A minibinder for a 4-vinyl reductase domain protein

A binder at this site has to cover exposed hydrocarbon while accommodating the charged and polar groups around it. The target, a 4-vinyl reductase (4VR) domain-containing protein from Methanomethylovorans, presents a leucine-rich helical surface that runs into lysine and arginine side chains, with a loop nearby offering backbone hydrogen bonds.

Target sequence: MVRDLYMFSRGDEKALVVWFSITYQTDIGAEANINSTFNEMGVKLKFAYLDNTEPDGKGKYVLFTEIKEENQIDAINKKLNSIQGVTEIDSGVSRNRMIQTIDFPLNFLGERAVIARSKTFVNILKIIRENVIQPDGLLLLSGLKGGRGAAKYVMSIIKVDKSNFMDILRELFLASGWGKLEMDFDRFTCNGKVIVRDSFIADAYGSSDLPVCGYMSGFIAGYMTEIMGYTFQVREVSCKSTGNTVCEHIVSPVPDDVKLEHIMKEEMR

Starting binder, 78 residues: MRKSFTDEEMDDRDSKIIILYLFENLPPEYLAVLKEALRINGGYLSEDQLADFMATGEIEVTDKDGNIVRLTPEKVKQ

In silico complex, binder last:
Amino acid sequence: MVRDLYMFSRGDEKALVVWFSITYQTDIGAEANINSTFNEMGVKLKFAYLDNTEPDGKGKYVLFTEIKEENQIDAINKKLNSIQGVTEIDSGVSRNRMIQTIDFPLNFLGERAVIARSKTFVNILKIIRENVIQPDGLLLLSGLKGGRGAAKYVMSIIKVDKSNFMDILRELFLASGWGKLEMDFDRFTCNGKVIVRDSFIADAYGSSDLPVCGYMSGFIAGYMTEIMGYTFQVREVSCKSTGNTVCEHIVSPVPDDVKLEHIMKEEMR
Amino acid sequence: MRKSFTDEEMDDRDSKIIILYLFENLPPEYLAVLKEALRINGGYLSEDQLADFMATGEIEVTDKDGNIVRLTPEKVKQ
Repeated sequence: MVRDLYMFSRGDEKALVVWFSITYQTDIGAEANINSTFNEMGVKLKFAYLDNTEPDGKGKYVLFTEIKEENQIDAINKKLNSIQGVTEIDSGVSRNRMIQTIDFPLNFLGERAVIARSKTFVNILKIIRENVIQPDGLLLLSGLKGGRGAAKYVMSIIKVDKSNFMDILRELFLASGWGKLEMDFDRFTCNGKVIVRDSFIADAYGSSDLPVCGYMSGFIAGYMTEIMGYTFQVREVSCKSTGNTVCEHIVSPVPDDVKLEHIMKEEMR
Repeated sequence: MRKSFTDEEMDDRDSKIIILYLFENLPPEYLAVLKEALRINGGYLSEDQLADFMATGEIEVTDKDGNIVRLTPEKVKQ
């Protein structure tokens, strides 16, 4: 099922779109009473989110509703203010029927986040590809930095080890909308294979003679290197953009004692 | 069991990963530039040097005497 981040309320165009931003004390039933209030007043709820994630006893409930007349807003606010535990209410009319405009800015993985359509991002990648000598190397480098950052954040919040790092990576890709990731990793040899289904890069890029998901290769490498304490090289060997069903990345270890000068002297061909 | 790298250790590992990628993917004239840059710079290149190289095909390195040299495919070909 697609998770749509709706930008516009779709429904009765004669109704006003009205948002409510409610701060409340958790653990005393305020959320249920807020819902009952809207139900009792016959207010049609179109979109909402409720955030109780912090353990500090404070919750946030943002709702986008359809209301027939603007003068109903004051009556609704008055009833919401009478709810035990509600500490702050703000509200307003969305004159252009836009939703998801409340609570700014966005954060993701502990950092400021932005929303863009995948084609917007991929158009940047296409322009880079056309204007530099080795675009996939630059994407790999940027991915390494992104993956390292994500790994550092996750490690600061939960214990990450060899038993769960692959599941966490899969969940990061899902939560970010990047793709459906599966990983097979041999702990003895430190070799692995990563399959990415529905890569946002490959899907938005379209047909290409070469693999286009180098940023994801870099992200996987940076993530694994940071978590495992061992250097990994990752390269995309098969891509949906080149006519395959999925994107495939190969994970290879790079031993700590390998010197680049030695590799150069031993190179054949 | 987790290992923690310093920022400097991670930057060195990122550079190694990029250089290994480039060895597999560069046309010969650019690979020659990369090899000469590594030779002059003692087997090490920074992320900034590598980003410049990947963007332009040229790279600045500091030789043993402290001189800044900009390598190009034409210079290395000679």

The binder's first helix supplies most of the interface, with further contacts from its second and third helices. All structures here are models, and the effects on binding are computed estimates that have not been tested by experiment. Each trial makes one swap in the best design so far and is compared with that design.

1. Swapping Ile19 to Thr, in the binder's first helix, is predicted to be harmless. Both side chains rest against target Leu260, so this contact appears to accept a smaller, more polar residue. With nothing gained, the starting design stays.

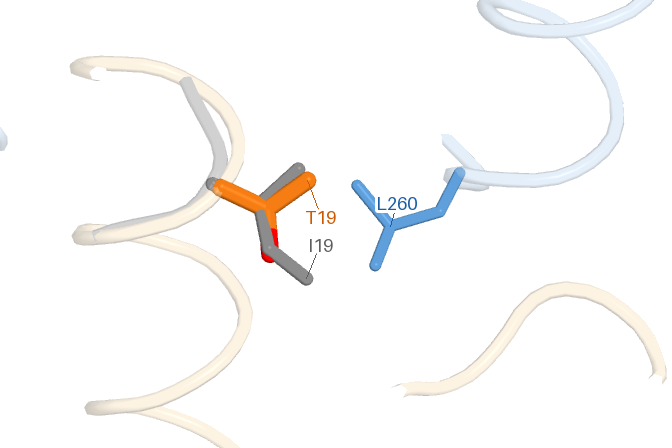
Binder Ile19 to Thr beside target Leu260, with the old side chain in gray, the new one in orange and the target in blue. In every panel, a dashed line is a polar contact in that particular model; the description keeps to bonds found in a majority of the models.

2. With Lys35 changed to Asn in the second helix, the binder ranks about the same. Lysine forms a salt bridge with target Glu267, whereas the shorter, neutral asparagine finds no lasting partner. The ion pair seems to add little, as is common where water competes for the charges. The swap is not kept.

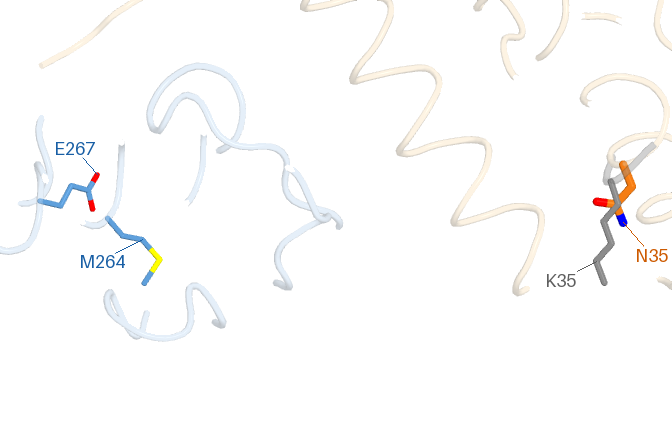
Binder Lys35 to Asn, with target Met264 and Glu267.

3. Thr56 to Met, in the binder's third helix, is predicted to be tolerated. Threonine only grazes target Ile133, and methionine does no more despite its greater reach. Threonine stays.

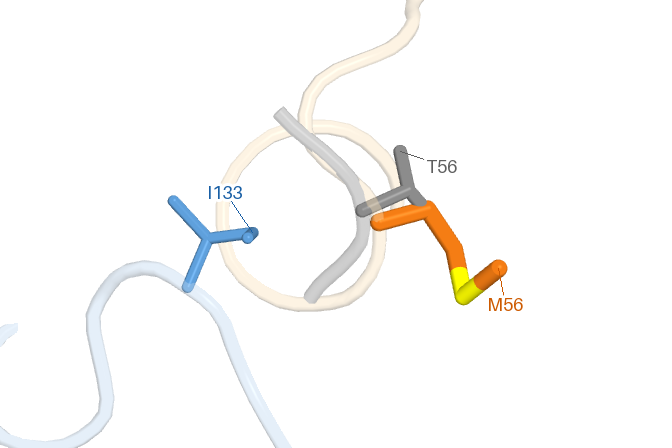
Binder Thr56 to Met, near target Ile133.

4. Ile18 to Tyr, in the binder's first helix, is predicted to be severely damaging. Isoleucine nestles against target Leu140, Leu141 and Leu144, an aliphatic side chain on an aliphatic surface. The tyrosine variant cannot be placed reliably on the target, so its contacts are unknown. A long, rigid ring with a polar tip probably fits this patch poorly, and the swap is discarded.

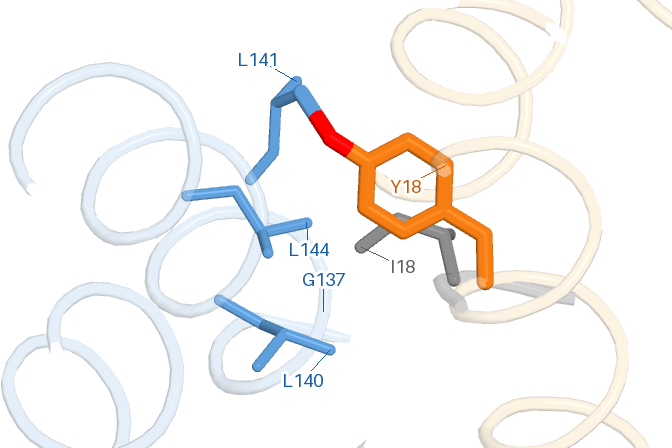
Binder Ile18 to Tyr, with target Gly137, Leu140, Leu141 and Leu144.

5. Changing Glu24 to Arg in the binder's first helix leaves the ranking essentially unchanged. Glutamate just brushes target Arg235, while arginine lies against it, bringing two positive charges close. Binder Leu26 also gains contact with target Gln134. Added packing may offset the repulsion, or both may matter little. Glutamate is retained.

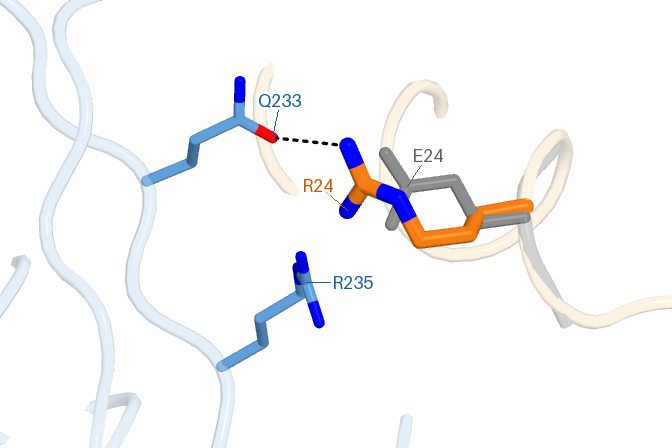
Binder Glu24 to Arg, with target Gln233 and Arg235.

6. Phe5 to Gln, in the binder's opening loop, is predicted to be harmless. The ring covers target Thr225 and Gly229, but glutamine holds no steady contact. Nearby, binder Asp7 loses its salt bridge to target Lys152, and binder Met10 leaves target Arg148 and Thr225 for Leu141. Binder Arg13 meets target Thr225 and approaches the like charge of Arg148. This end of the binder seems able to rearrange at little cost. The swap is not adopted.

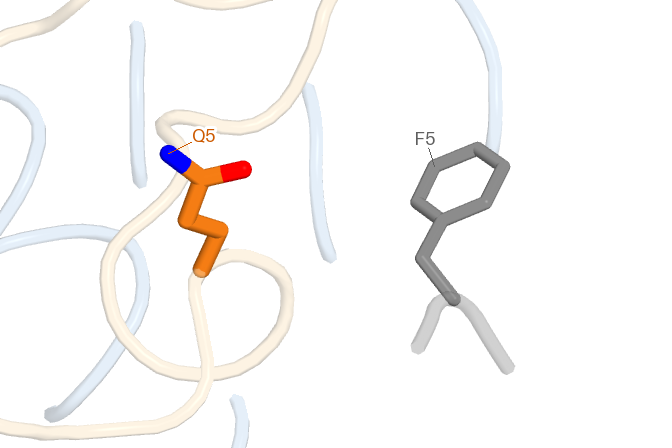
Binder Phe5 to Gln, with the old binder laid onto the new pose and no target residue near enough to draw.

7. The binder ranks about the same when Lys3, in the same loop, is swapped to Gln. Neither residue engages the target consistently, which may be why removing the charge makes little difference. Lysine stays.

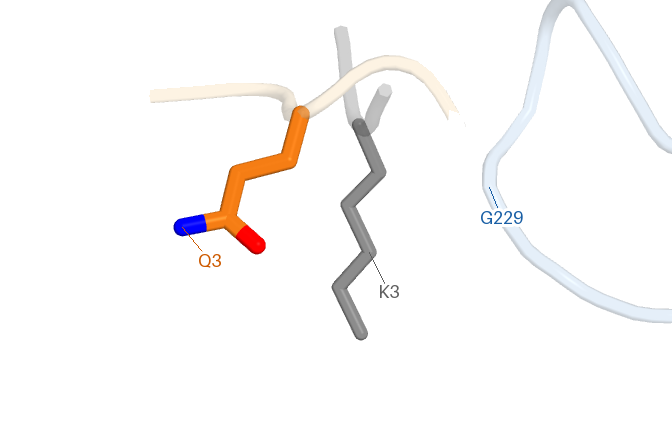
Binder Lys3 to Gln, with target Gly229.

8. Gly57 to Val, in the loop after the binder's third helix, is predicted to be harmful. Valine makes fuller contact with target Ile133, and binder Leu26 reaches target Gln134. However, binder Met54 loses its backbone hydrogen bond with target Ile133, and binder Asn25 loses one to Gln134. Glycine permits backbone shapes that a branched residue resists, so valine may gain its packing by disturbing the alignment of the chains. Glycine is retained.

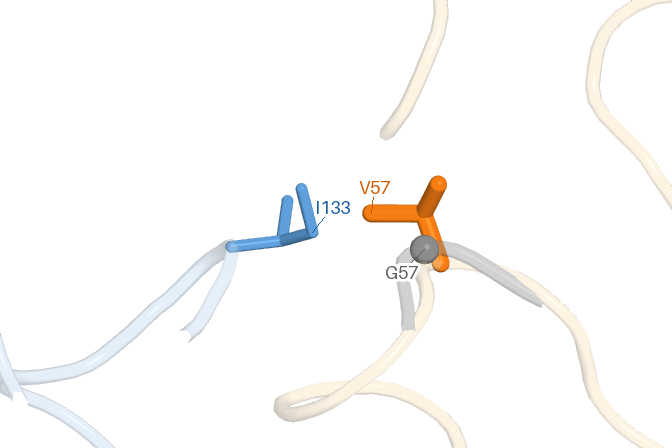
Binder Gly57 to Val, beside target Ile133.

9. Glu24 to Ala, in the binder's first helix, is predicted to be tolerated but is not kept. The faint contact with target Arg235 disappears, as does the backbone hydrogen bond from binder Asn25 to target Gln134. Negative, positive and small neutral residues now rank alike at position 24, suggesting that its charge is unimportant.

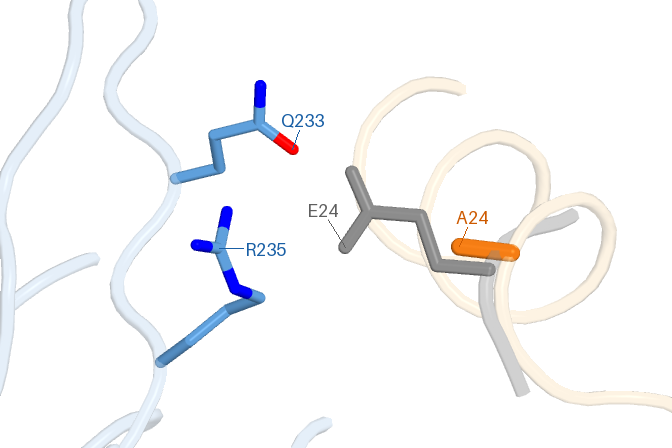
Binder Glu24 to Ala, with target Gln233 and Arg235.

10. Swapping Ile19 to Leu in the binder's first helix makes no appreciable difference to the ranking. Leucine preserves the contact with target Leu260, while binder Arg2 and Leu26 pick up target Met228 and Gln134, respectively. Extra contacts alone evidently need not improve predicted binding, and isoleucine stays.

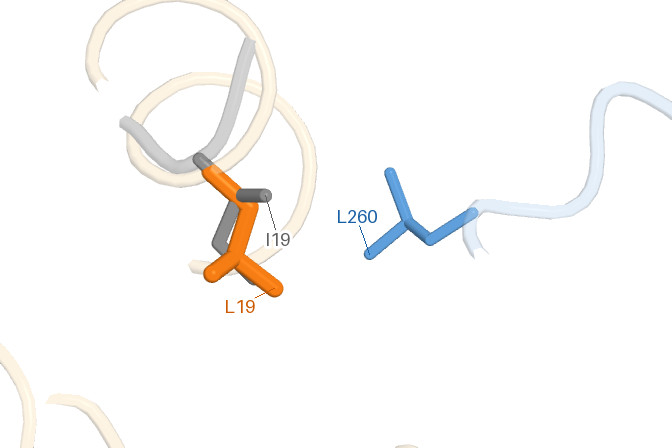
Binder Ile19 to Leu, beside target Leu260.

11. Arg13 to Tyr, also in the binder's first helix, is predicted to be harmless. Arginine hydrogen-bonds to target Thr231 and pairs with target Asp256. Tyrosine gives up both interactions and leans on Thr231, while binder Leu26 gains target Gln134. Packing may compensate for the lost polar bonds, but the swap is not carried forward.

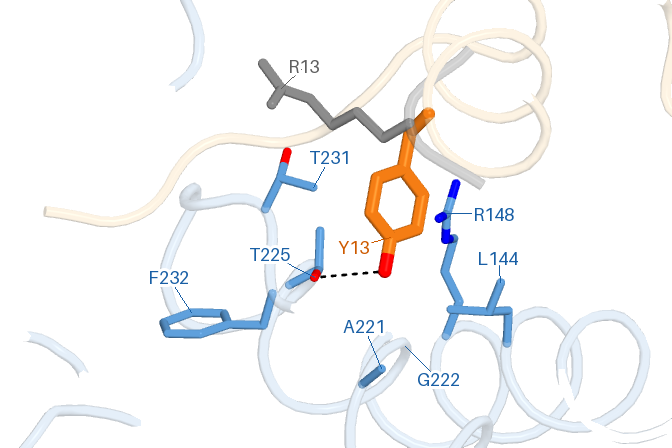
Binder Arg13 to Tyr, among target residues including Leu144, Arg148, Thr225 and Thr231.

12. The binder ranks worse with Leu22 changed to His in its first helix. Both residues contact target Gln134, which binder Leu26 now reaches too. Yet binder Tyr21 loses contact with target Gly137, and binder Asn25 loses its backbone hydrogen bond to Gln134. That bond also vanishes without penalty in trial 9, so a likelier cause is that the polar imidazole unsettles the packing in this area. Leucine is retained.

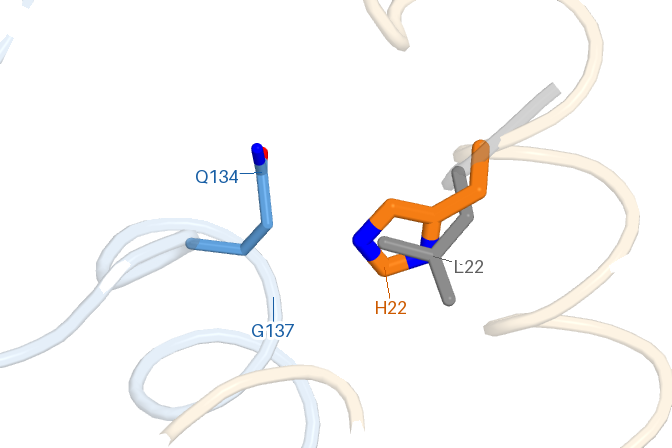
Binder Leu22 to His, with target Gln134 and Gly137.

13. Phe5 to Asn, in the binder's opening loop, is predicted to be tolerated. As with glutamine, the contacts with target Thr225 and Gly229 vanish. Binder Asp7 releases target Lys152, and binder Met10 releases target Arg148 and Thr225, while binder Arg13 settles against Thr225 near Arg148. Both amide variants suggest that the ring is dispensable, although it remains in the best design so far.

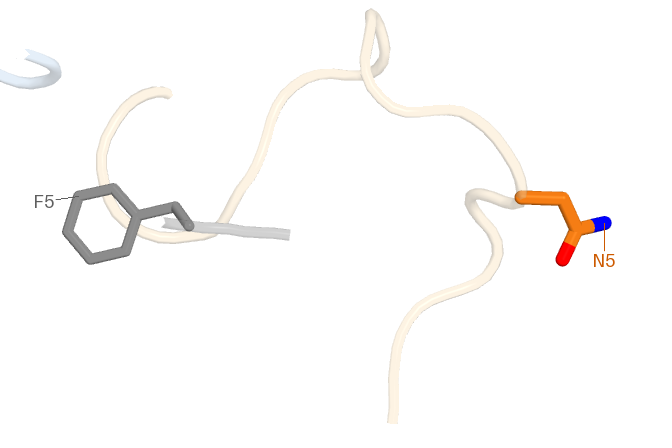
Binder Phe5 to Asn, with the old binder overlaid on the new pose and no target residue within drawing distance.

14. Glu47 to Thr, in the binder's third helix, is predicted to be advantageous. Threonine keeps the contact with target Leu141 but gives up the salt bridge to target Lys145. Binder Asp11 also loses its salt bridge to target Arg148, while binder Phe5 gains a backbone hydrogen bond to target Lys152. Stripping water from a carboxylate is costly, so a small neutral residue may suit the neighborhood of Leu141 better, though the contacts alone do not settle the cause. This variant becomes the best design so far.

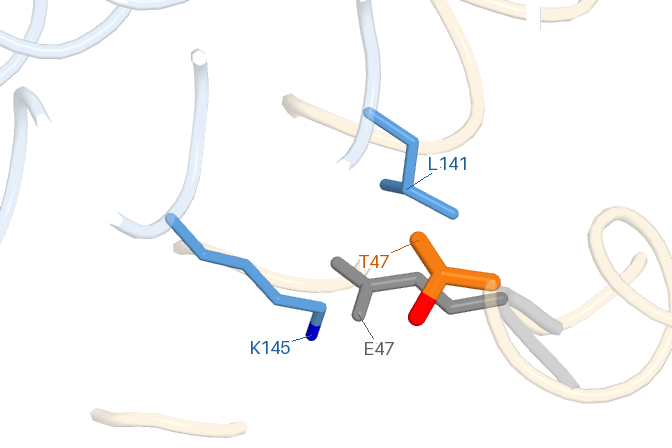
Binder Glu47 to Thr, with target Leu141 and Lys145.

15. Asp14 to Phe, in the first helix of the binder now carrying Thr47, is predicted to be helpful. Aspartate contacts only target Leu144, whereas phenylalanine spans Leu144, Arg148 and Gly222. The backbone hydrogen bond of binder Phe5 moves from target Lys152 to Arg148, and binder Asp7 loses its salt bridge to Lys152. The benefit plausibly comes from replacing a charge beside leucine with a broad nonpolar face, which can also lie along an arginine side chain. The swap is carried forward with Thr47.

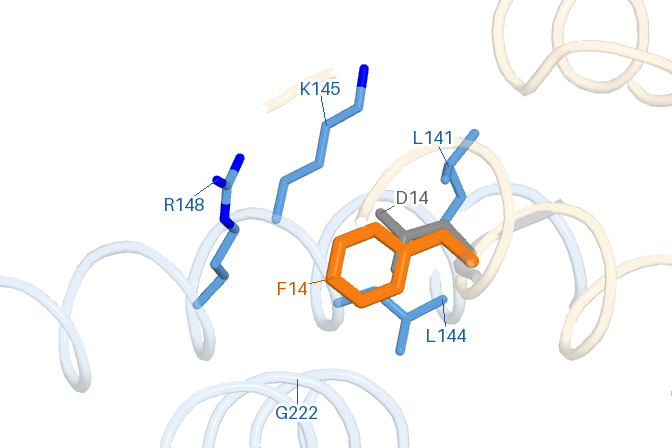
Binder Asp14 to Phe, with target Leu141, Leu144, Lys145, Arg148 and Gly222.

16. With Asn25 swapped to Val at the end of its first helix, the binder ranks about level with the best design so far. The backbone hydrogen bond to target Gln134 gives way to a glancing contact, and binder Lys35 loses its salt bridge to target Glu267. Both interactions again look expendable. Asparagine stays.

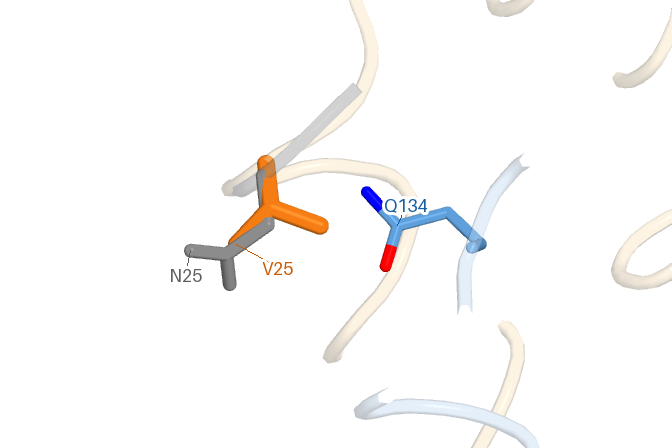
Binder Asn25 to Val, beside target Gln134.

17. Arg2 to Thr, in the binder's opening loop, is predicted to be harmless. In the best design so far, arginine hydrogen-bonds to the backbone of target Glu226 and touches Gly229, while threonine makes no persistent contact. Holding a flexible chain end still may cost about as much as those contacts return. The swap is not kept.

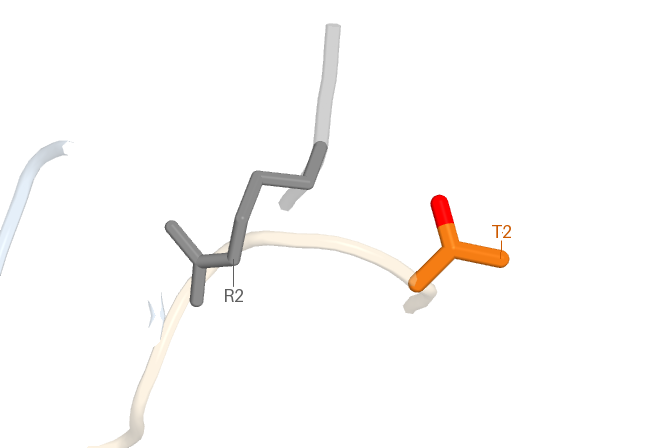
Binder Arg2 to Thr, with the old binder superimposed on the new pose and no target residue close enough to show.

The best design overall comes from trial 15 and combines Glu47 to Thr with Asp14 to Phe. It ranks far better than the start, and its interface is predicted with confidence.

Final sequence: MRKSFTDEEMDDRFSKIIILYLFENLPPEYLAVLKEALRINGGYLSTDQLADFMATGEIEVTDKDGNIVRLTPEKVKQ

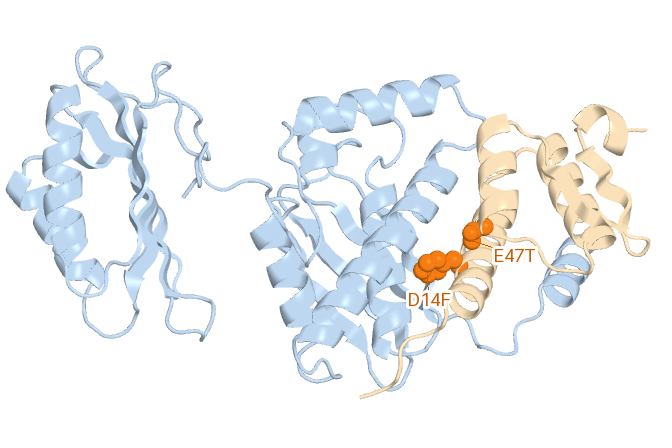
The final complex, with the target in pale blue, the binder in pale orange and the changed side chains, Phe14 and Thr47, as orange spheres.

The predictions favor a binder that covers the target's leucine patch with uncharged side chains of suitable shape. Binder position 18 favors a compact aliphatic residue against target Leu140, Leu141 and Leu144. Position 14 does better with an aromatic ring and position 47 with a small neutral residue than either does with a carboxylate, even at the price of salt bridges. Binder Ile17, Leu20, Tyr21 and Phe23 extend the modeled packing, although no trial tests them.

Near target Ile133 and Gln134, the predictions favor leucine at binder position 22 and glycine at 57, in a pose where binder Met54 and Ala55 pair with the target backbone. Binder positions 2, 3, 5, 13, 19, 24, 25, 35 and 56 accept the single swaps tried without clear gain or loss. The changes to avoid, on these predictions, are a bulky tyrosine at 18, a polar histidine at 22 and a branched valine at 57.